# Substitutions in a minibinder against a Bacteroidota ribonuclease P protein

The target is the protein component of Bacteroidota ribonuclease P, the enzyme that trims the 5′ ends of precursor tRNAs. Its site combines hydrophobic helix and strand surfaces with a lysine-rich border.

Target sequence: MGLSFPKKEKLKSKKLIDQLFVEGKSVSNYPIKLIYLKTELPFDVPVQAGFTVPKKNFKSAVKRNRIKRLMRESYRLNKALVFNNSKGSFAFLFLYLGKEMPDYSLVEKNLKAALHKFKKKIEDE

Starting binder, an 85-residue helical protein: HMSEAEGNEILEAVVQYYVEMVAEENGVDLYDEILEEVDYRDRGALREVIRQKMIQYGIGESESDAQKERMIDAFARVVIRYAEQ

This is the structural model for those sequences.
């Protein structure tokens, strides 16, 4: 499995996003929240992922885009943690809950921790 | 377990993600588009504009009326918070 983040792994289906709204569950490792849903995906990939930053905490689109890039990079480098799971396929939405600009180290540490919590949660389900 | 505040946080995150997708696909800031069409203090009018934007952009298209109303509620909370900043 490569360390890329190709188009087929990006969450872009409005129908899947609607389902996340209705049925999404979450795990958190502040300042990172992972919203997830077990669901069929349109491609043969284990996960489709998206990233968002609340406008209420960051009015600047430049700042929100930088935080999203940090999360995407962190996920891209650590997705192997969840890509070989035996529980099926998932839609993911990552949310940054912090009120201050993070550096990469803070994002990676906590996003990785959120992925570990997700693994434990789906194992117990 | 999920508190009401945690549940609202999920809904609002998904709303923000829809707004980001609309911007990417259509070149518009949906918050600004809504606030240009209505005084957000008129809550009924706000909800109706949000409903029309959801139809326009295909948001919640296959969901029940009850779920669509929950989506409108979440959108309204986010738009109001944005406008009051």
């Amino acid at each position: 499995m490569g360390l890329s983040f190709p188009k087929k792994e990006k969450l872009k289906s409005k129908k899947l996003i609607d389902q996340l709204f209705v049925e999404g569950k979450s795990v958190s490792n502040y300042p990172i929240k992972l919203i997830y849903l077990k669901t069929e995906l349109p491609f043969d990939v284990p996960v489709q992922a998206g990233f968002t930053v609340p406008k209420k905490n960051f009015k600047s689109a430049v700042k929100r885009n930088r935080i999203k890039r940090l999360m995407r990079e962190s996920y891209r480098l650590n997705k192997a943690l969840v890509f070989n799971n035996s529980k099926g396929s998932f839609a993911f939405l990552f949310l940054y809950l912090g009120k201050e600009m993070p550096d990469y180290s803070l994002v990676e540490k906590n996003l990785k921790a959120a992925l570990h919590k997700f693994k434990k949660k789906i194992e117990d389900e | 377990h999920m508190s009401e505040a945690e549940g609202n946080e999920i809904l609002e995150a998904v709303v923000q993600y829809y707004v980001e997708m609309v911007a990417e696909e259509n070149g518009v800031d949906l918050y600004d588009e809504i606030l240009e069409e209505v005084d957000y203090r008129d809550r009924g009018a706000l909800r109706e504009v949000i409903r029309q934007k959801m139809i326009q952009y295909g948001i919640g298209e296959s969901e029940s009326d009850a779920q669509k109303e929950r989506m409108i509620d979440a959108f309204a909370r986010v738009v109001i918070r944005y406008a009051e900043q």

All structures and outcomes here are model predictions, untested by experiment. Each round modifies the reference, meaning the best design so far. Residues belong to the binder unless assigned to the target.

## Round 1: Ala13→Gln

Ala13, in helix 1, rests against target Leu95. Predicted affinity after the substitution stands below that of the reference, so alanine stays. Gln13 keeps that contact and hydrogen-bonds to target Lys33, but Glu9 loses its packing against target Lys33 and Leu97. The longer side chain may crowd its neighbour.

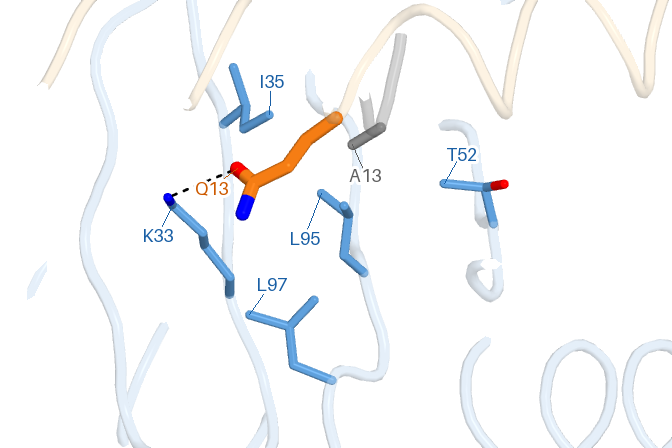
Ala13→Gln near target Lys33, Leu95 and Leu97, with the old side chain gray, the new one orange and target residues blue. Throughout, dashed lines are the polar contacts of just the one model drawn; the text counts only contacts that most of the models share.

## Round 2: Glu9→Asn/Leu11→Met/Glu25→Val/Asp29→Pro

Glu9 and Glu25 in helix 1 and loop residue Asp29 form salt bridges with target Lys33, Lys14 and Lys55, respectively, while Leu11 touches target Phe21. With this variant, computed affinity decreases relative to the reference, which is retained. Met11 still meets target Phe21, but those salt bridges disappear. Removing acids that face a basic surface is a plausible cause, although no substitution is isolated.

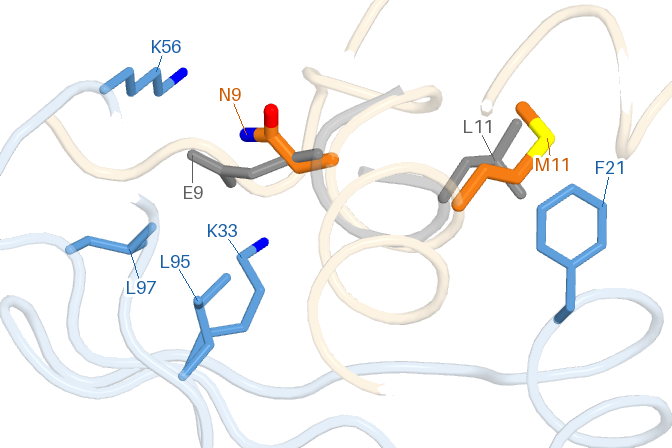
Glu9→Asn/Leu11→Met with target Phe21, Lys33 and Leu97.

## Round 3: Ile59→His

Loop residue Ile59 only grazes target Asp18. Once the substitution is made, the modelled interaction is severely undermined, and isoleucine is kept. His59 presses against target Asp18, while Tyr18 loses its hydrogen bonds to that residue and its contact with target Ile17. The imidazole may disrupt the existing arrangement around the aspartate.

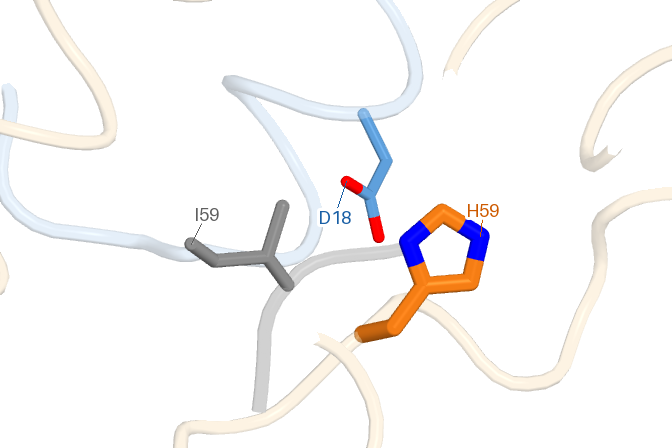
Ile59→His beside target Asp18.

## Round 4: Tyr18→Met

Tyr18, in helix 1, lies against target Ile17 and Asp18 and hydrogen-bonds to the latter's side chain and backbone. Predicted binding strength for the variant is higher than for the reference, and Met18 is carried forward. Methionine gives up the hydrogen bonds and contacts target Ile17 and Phe21, and Val15 also reaches that phenylalanine. A flexible, nonpolar chain may settle more easily on this hydrophobic patch in the present background.

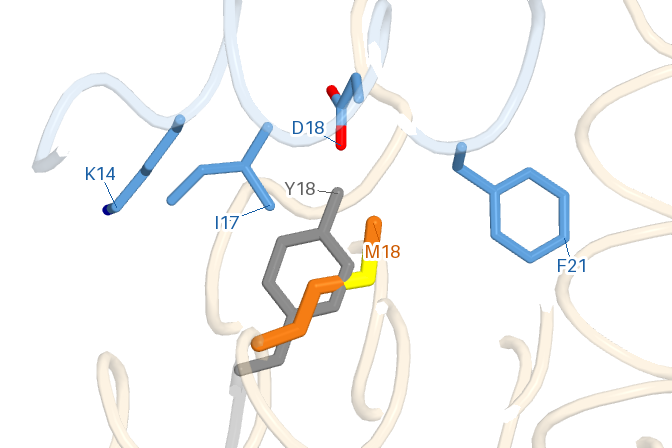
Tyr18→Met among target Lys14, Ile17, Asp18 and Phe21.

## Round 5: Gly7→Arg

Gly7, in helix 1, has no persistent target contact. Following the substitution, the complex is predicted to be about equally stable, and the reference is unchanged. Arg7 also finds no lasting partner, which probably explains the lack of effect.

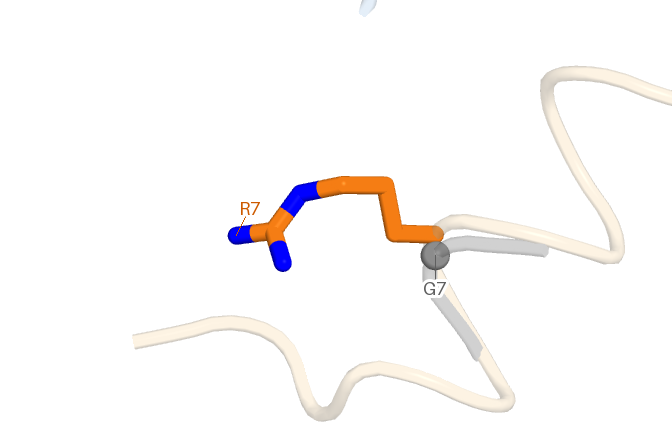
Gly7→Arg, with no target residue near enough to be drawn.

## Round 6: Leu11→Gln

Leu11, in helix 1, sits against target Phe21. Expected affinity after the substitution stands above that of the reference, so Gln11 joins Met18. Glutamine keeps the contact, while Glu6 gains a hydrogen bond to target Ser26, Ile10 reaches target Lys25 and Val14 reaches target Ile17. Met18 leaves target Phe21. A slimmer, polar side chain may let the helix seat better, with the benefit arising at neighbouring positions.

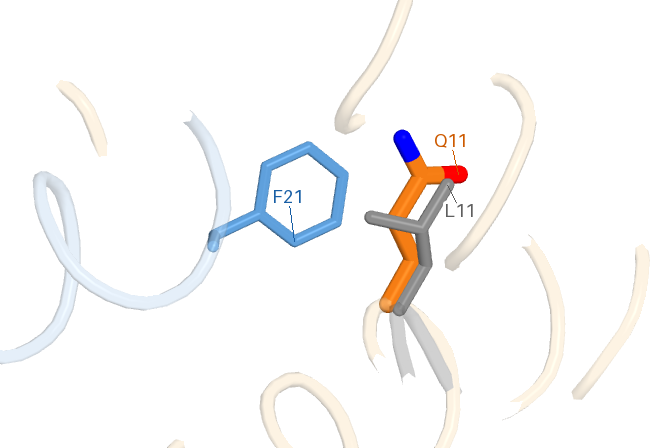
Leu11→Gln beside target Phe21.

## Round 7: Met18→Tyr/Glu20→Asp/Gly44→Glu/Arg81→Gly

Met18 touches target Ile17, and Glu20 forms a hydrogen bond with target Thr52 and a salt bridge with target Lys68. Gly44 in helix 3 has no regular partner, and Arg81 in helix 4 abuts the like-charged target Lys56. This variant's computed affinity roughly matches that of the reference, and it is not adopted. Tyr18 hydrogen-bonds to target Asp18, Asp20 preserves the glutamate's interactions, and neither Glu44 nor Gly81 engages the target. The individual effects may be small or may cancel.

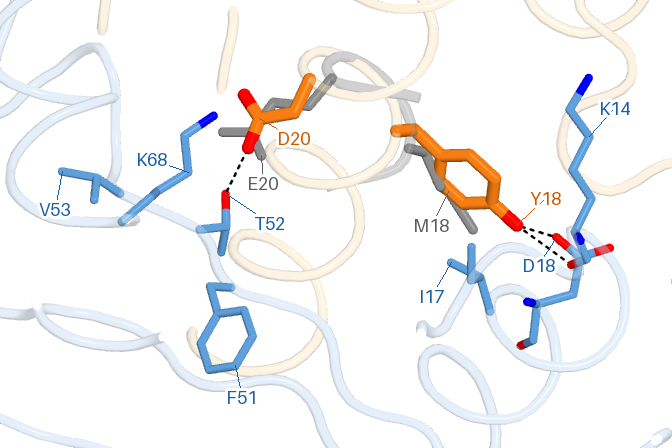
Met18→Tyr/Glu20→Asp with target Ile17, Asp18, Thr52 and Lys68.

## Round 8: Gly7→Arg

Gly7 still lacks a steady partner in the reference that now carries Gln11. Once arginine is introduced, the predicted interaction is essentially preserved, and glycine stays. Arg7 here hydrogen-bonds to the backbone of target Gly24, but a peripheral bond may scarcely repay the cost of ordering a long side chain.

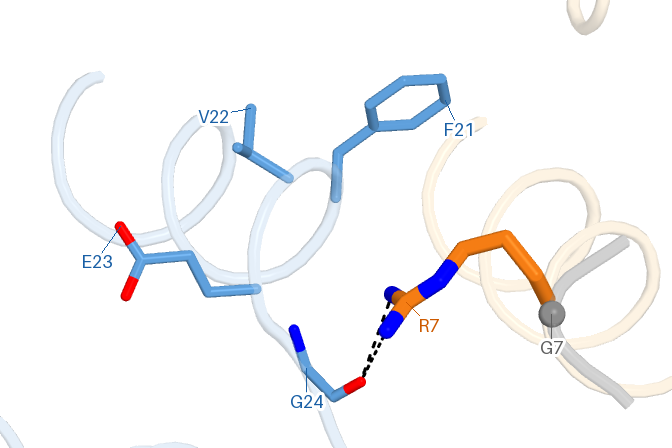
Gly7→Arg near target Phe21, Val22, Glu23 and Gly24.

## Round 9: Gln11→Glu/Glu20→Asp/Glu63→Leu/Met71→Phe

Gln11 contacts target Phe21, and Glu20 pairs with target Thr52 and Lys68. Loop residue Glu63 lies against target Val22 and the like-charged Asp18, while Met71 in helix 4 touches target Asp18 and Phe21. Modelled binding strength seems level with the reference, which remains in place. Glu11 and Phe71 meet target Phe21 and Leu63 meets target Asp18, but Asp20 only brushes target Lys55. Relief of charge repulsion may offset the lost polar contacts, including the salt bridge from Glu25 to target Lys14.

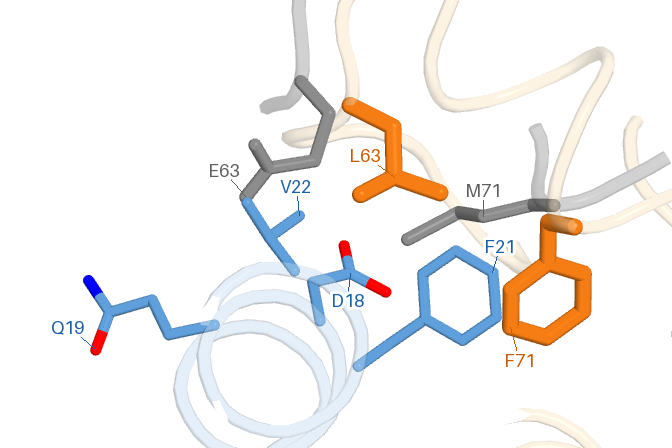
Glu63→Leu/Met71→Phe with target Asp18, Phe21 and Val22.

## Round 10: Arg81→Gly

Arg81 rests on target Lys56, bringing positive charges together. Following the substitution, the modelled complex is about as stable as before, and arginine is retained. Gly81 hardly reaches the lysine, so reduced repulsion may be balanced by lost packing or glycine's poor helix propensity.

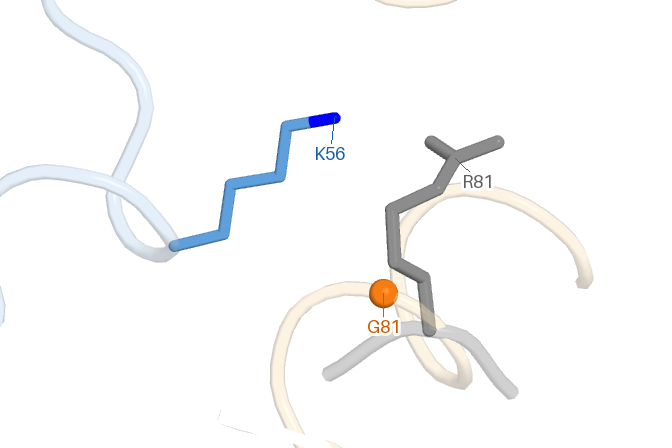
Arg81→Gly beside target Lys56.

## Round 11: Glu20→Asp

Glu20, in helix 1, hydrogen-bonds to target Thr52 and forms a salt bridge with target Lys68. Predicted affinity after the substitution stands about level with the reference, which is kept. Asp20 makes the same interactions, and Gln16 adds a hydrogen bond to the backbone of target Lys55. Either chain length apparently can place the carboxylate.

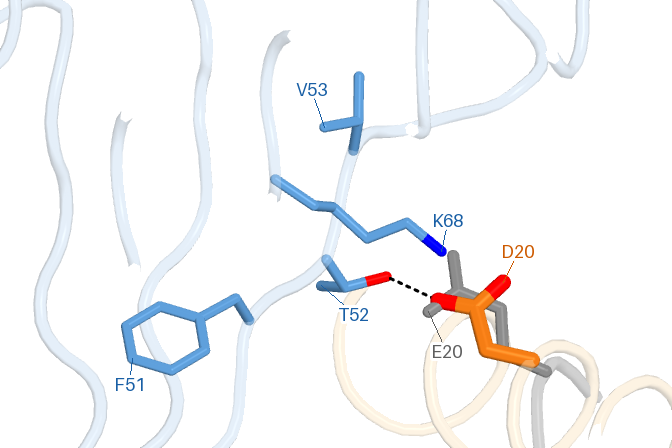
Glu20→Asp near target Thr52 and Lys68.

## Round 12: Ile10→Tyr/Gln11→Met/Tyr17→Trp/Glu63→Trp

Ile10 contacts target Lys25, Ser26 and Ile35, Gln11 meets target Phe21, and Glu63 meets target Asp18 and Val22. Tyr17 nestles among target Leu11, Ile17, Gly50, Phe51, Thr52 and Leu93, hydrogen-bonding to the backbone of target Leu11. With this variant, computed affinity falls far below the reference, and the set is discarded. The binder cannot be placed reliably, so its new contacts are unknown. Tryptophan may overfill the tyrosine's pocket, but any of the four substitutions could contribute.

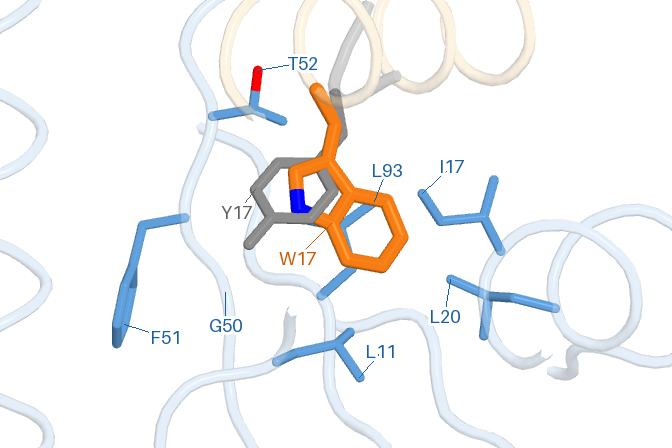
Tyr17→Trp with target Leu11, Ile17, Phe51 and Leu93.

## Round 13: Val14→Ile/Glu20→Asp/Met21→Leu/Glu63→Leu

In helix 1, Val14 touches target Ile17, Leu20 and Phe21, Glu20 engages target Thr52 and Lys68, and Met21 skims target Leu11, Lys12 and Ile17. Glu63 adjoins target Asp18 and Val22. Once these substitutions are made, the expected interaction is much the same, and none is retained. Ile14 loses target Ile17, Asp20 keeps its partners, Leu21 contacts target Lys12 and Leu63 contacts target Asp18. New hydrogen bonds from Glu61 and Ser62 to target Asp18 may balance reduced packing by Glu9 and Ile10.

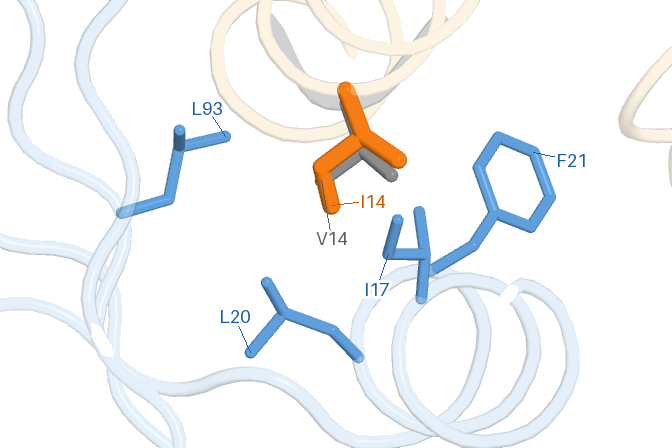
Val14→Ile among target Ile17, Leu20, Phe21 and Leu93.

## Round 14: Gln11→Phe

Gln11 lies against target Phe21. Predicted binding strength for the variant is far lower than for the reference, so glutamine stays. Phe11 still touches the target ring, but Ile10 loses target Lys25 and Val14 loses target Ile17, contacts that arrived with glutamine. A bulky, rigid ring may keep helix 1 from seating closely.

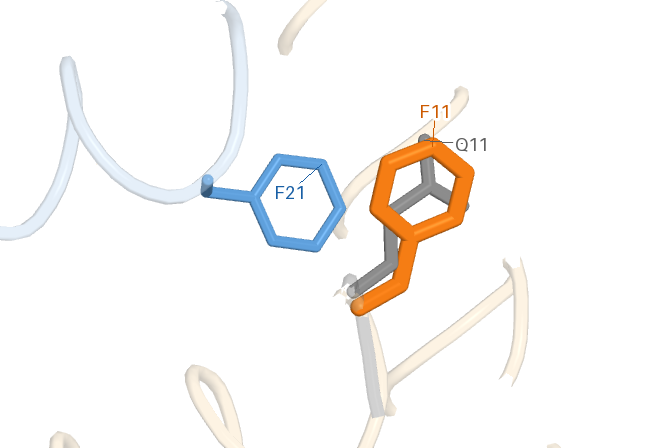
Gln11→Phe beside target Phe21.

## Round 15: Met18→Tyr/Glu20→Asp/Tyr31→Leu/Glu63→Leu

Met18 touches target Ile17, Glu20 pairs with target Thr52 and Lys68, Tyr31 in helix 2 leans on target Lys55, and Glu63 borders target Asp18 and Val22. Following the substitutions, the complex is predicted to be more stable, and all four are carried forward.

Tyr18 contacts target Lys14 and Ile17 and hydrogen-bonds to target Asp18 and the target Lys14 backbone. Asp20 and Leu31 keep their predecessors' partners, Leu63 meets target Asp18 without a repelling charge, and Gln16 engages target Val53, Pro54 and Lys55. Charge relief and closer contact with this target loop may both help, but no single substitution earns the credit. Tyr18, Asp20 and Leu63 each also occur in neutral variants, and Leu31 is never tested alone.

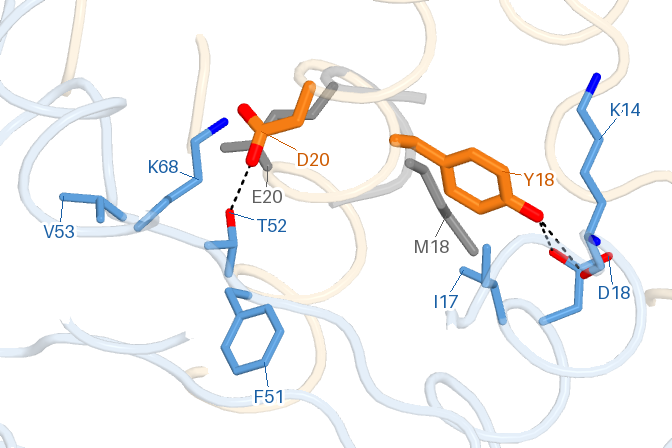
Met18→Tyr/Glu20→Asp with target Lys14, Ile17, Asp18, Thr52 and Lys68.

## Round 16: Val14→Ile

Val14 sits against target Ile17, Leu20 and Phe21. Computed affinity after the substitution stands roughly level with the reference, and valine remains. Ile14 keeps target Leu20 and Phe21 but loses target Ile17, suggesting that the extra carbon is tolerated without improving the fit.

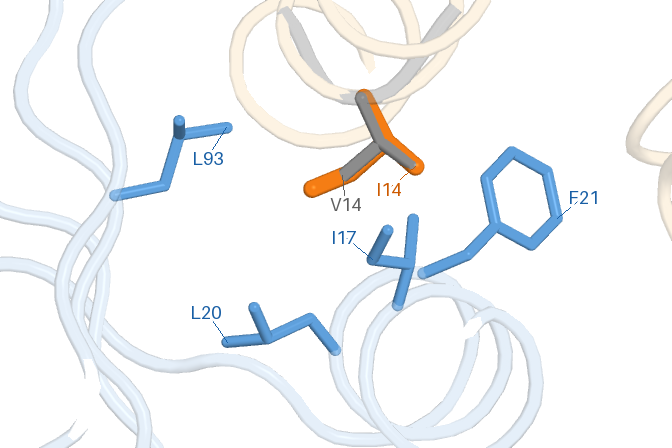
Val14→Ile with target Ile17, Leu20, Phe21 and Leu93.

## The resulting design and what the predictions favor

The best design is that of round 15, which is predicted to bind far better than the start and has a confidently modelled interface. Its net changes are Leu11→Gln/Glu20→Asp/Tyr31→Leu/Glu63→Leu, position 18 having returned to tyrosine.

Final sequence: HMSEAEGNEIQEAVVQYYVDMVAEENGVDLLDEILEEVDYRDRGALREVIRQKMIQYGIGESLSDAQKERMIDAFARVVIRYAEQ

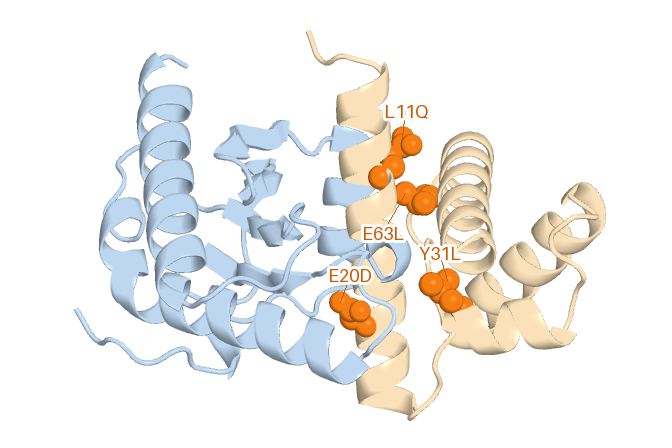
The whole final complex, with the target pale blue, the binder pale orange and side chains that differ from the start as orange spheres.

The predictions favor an interface carried by helix 1, with Tyr17 in its largely hydrophobic pocket, Ile10 on the target strands, a small Ala13, and valine or isoleucine at position 14. Beside target Phe21, position 11 does better with glutamine than with leucine, and far better than with phenylalanine. Position 18 covers target Ile17: methionine is preferred in the isolated comparison, although tyrosine appears in the best combination.

Around this core, the favored design presents acids at positions 9, 20, 24, 29 and 32 to target lysines, with either aspartate or glutamate serving at 20. Leucines at 31 and 63 are supported only as part of a combination, and Arg7 and Gly81 offer no clear gain. The predictions argue against histidine at 59, an aromatic ring at 11, enlarging several core side chains together, and removing several salt bridges at once.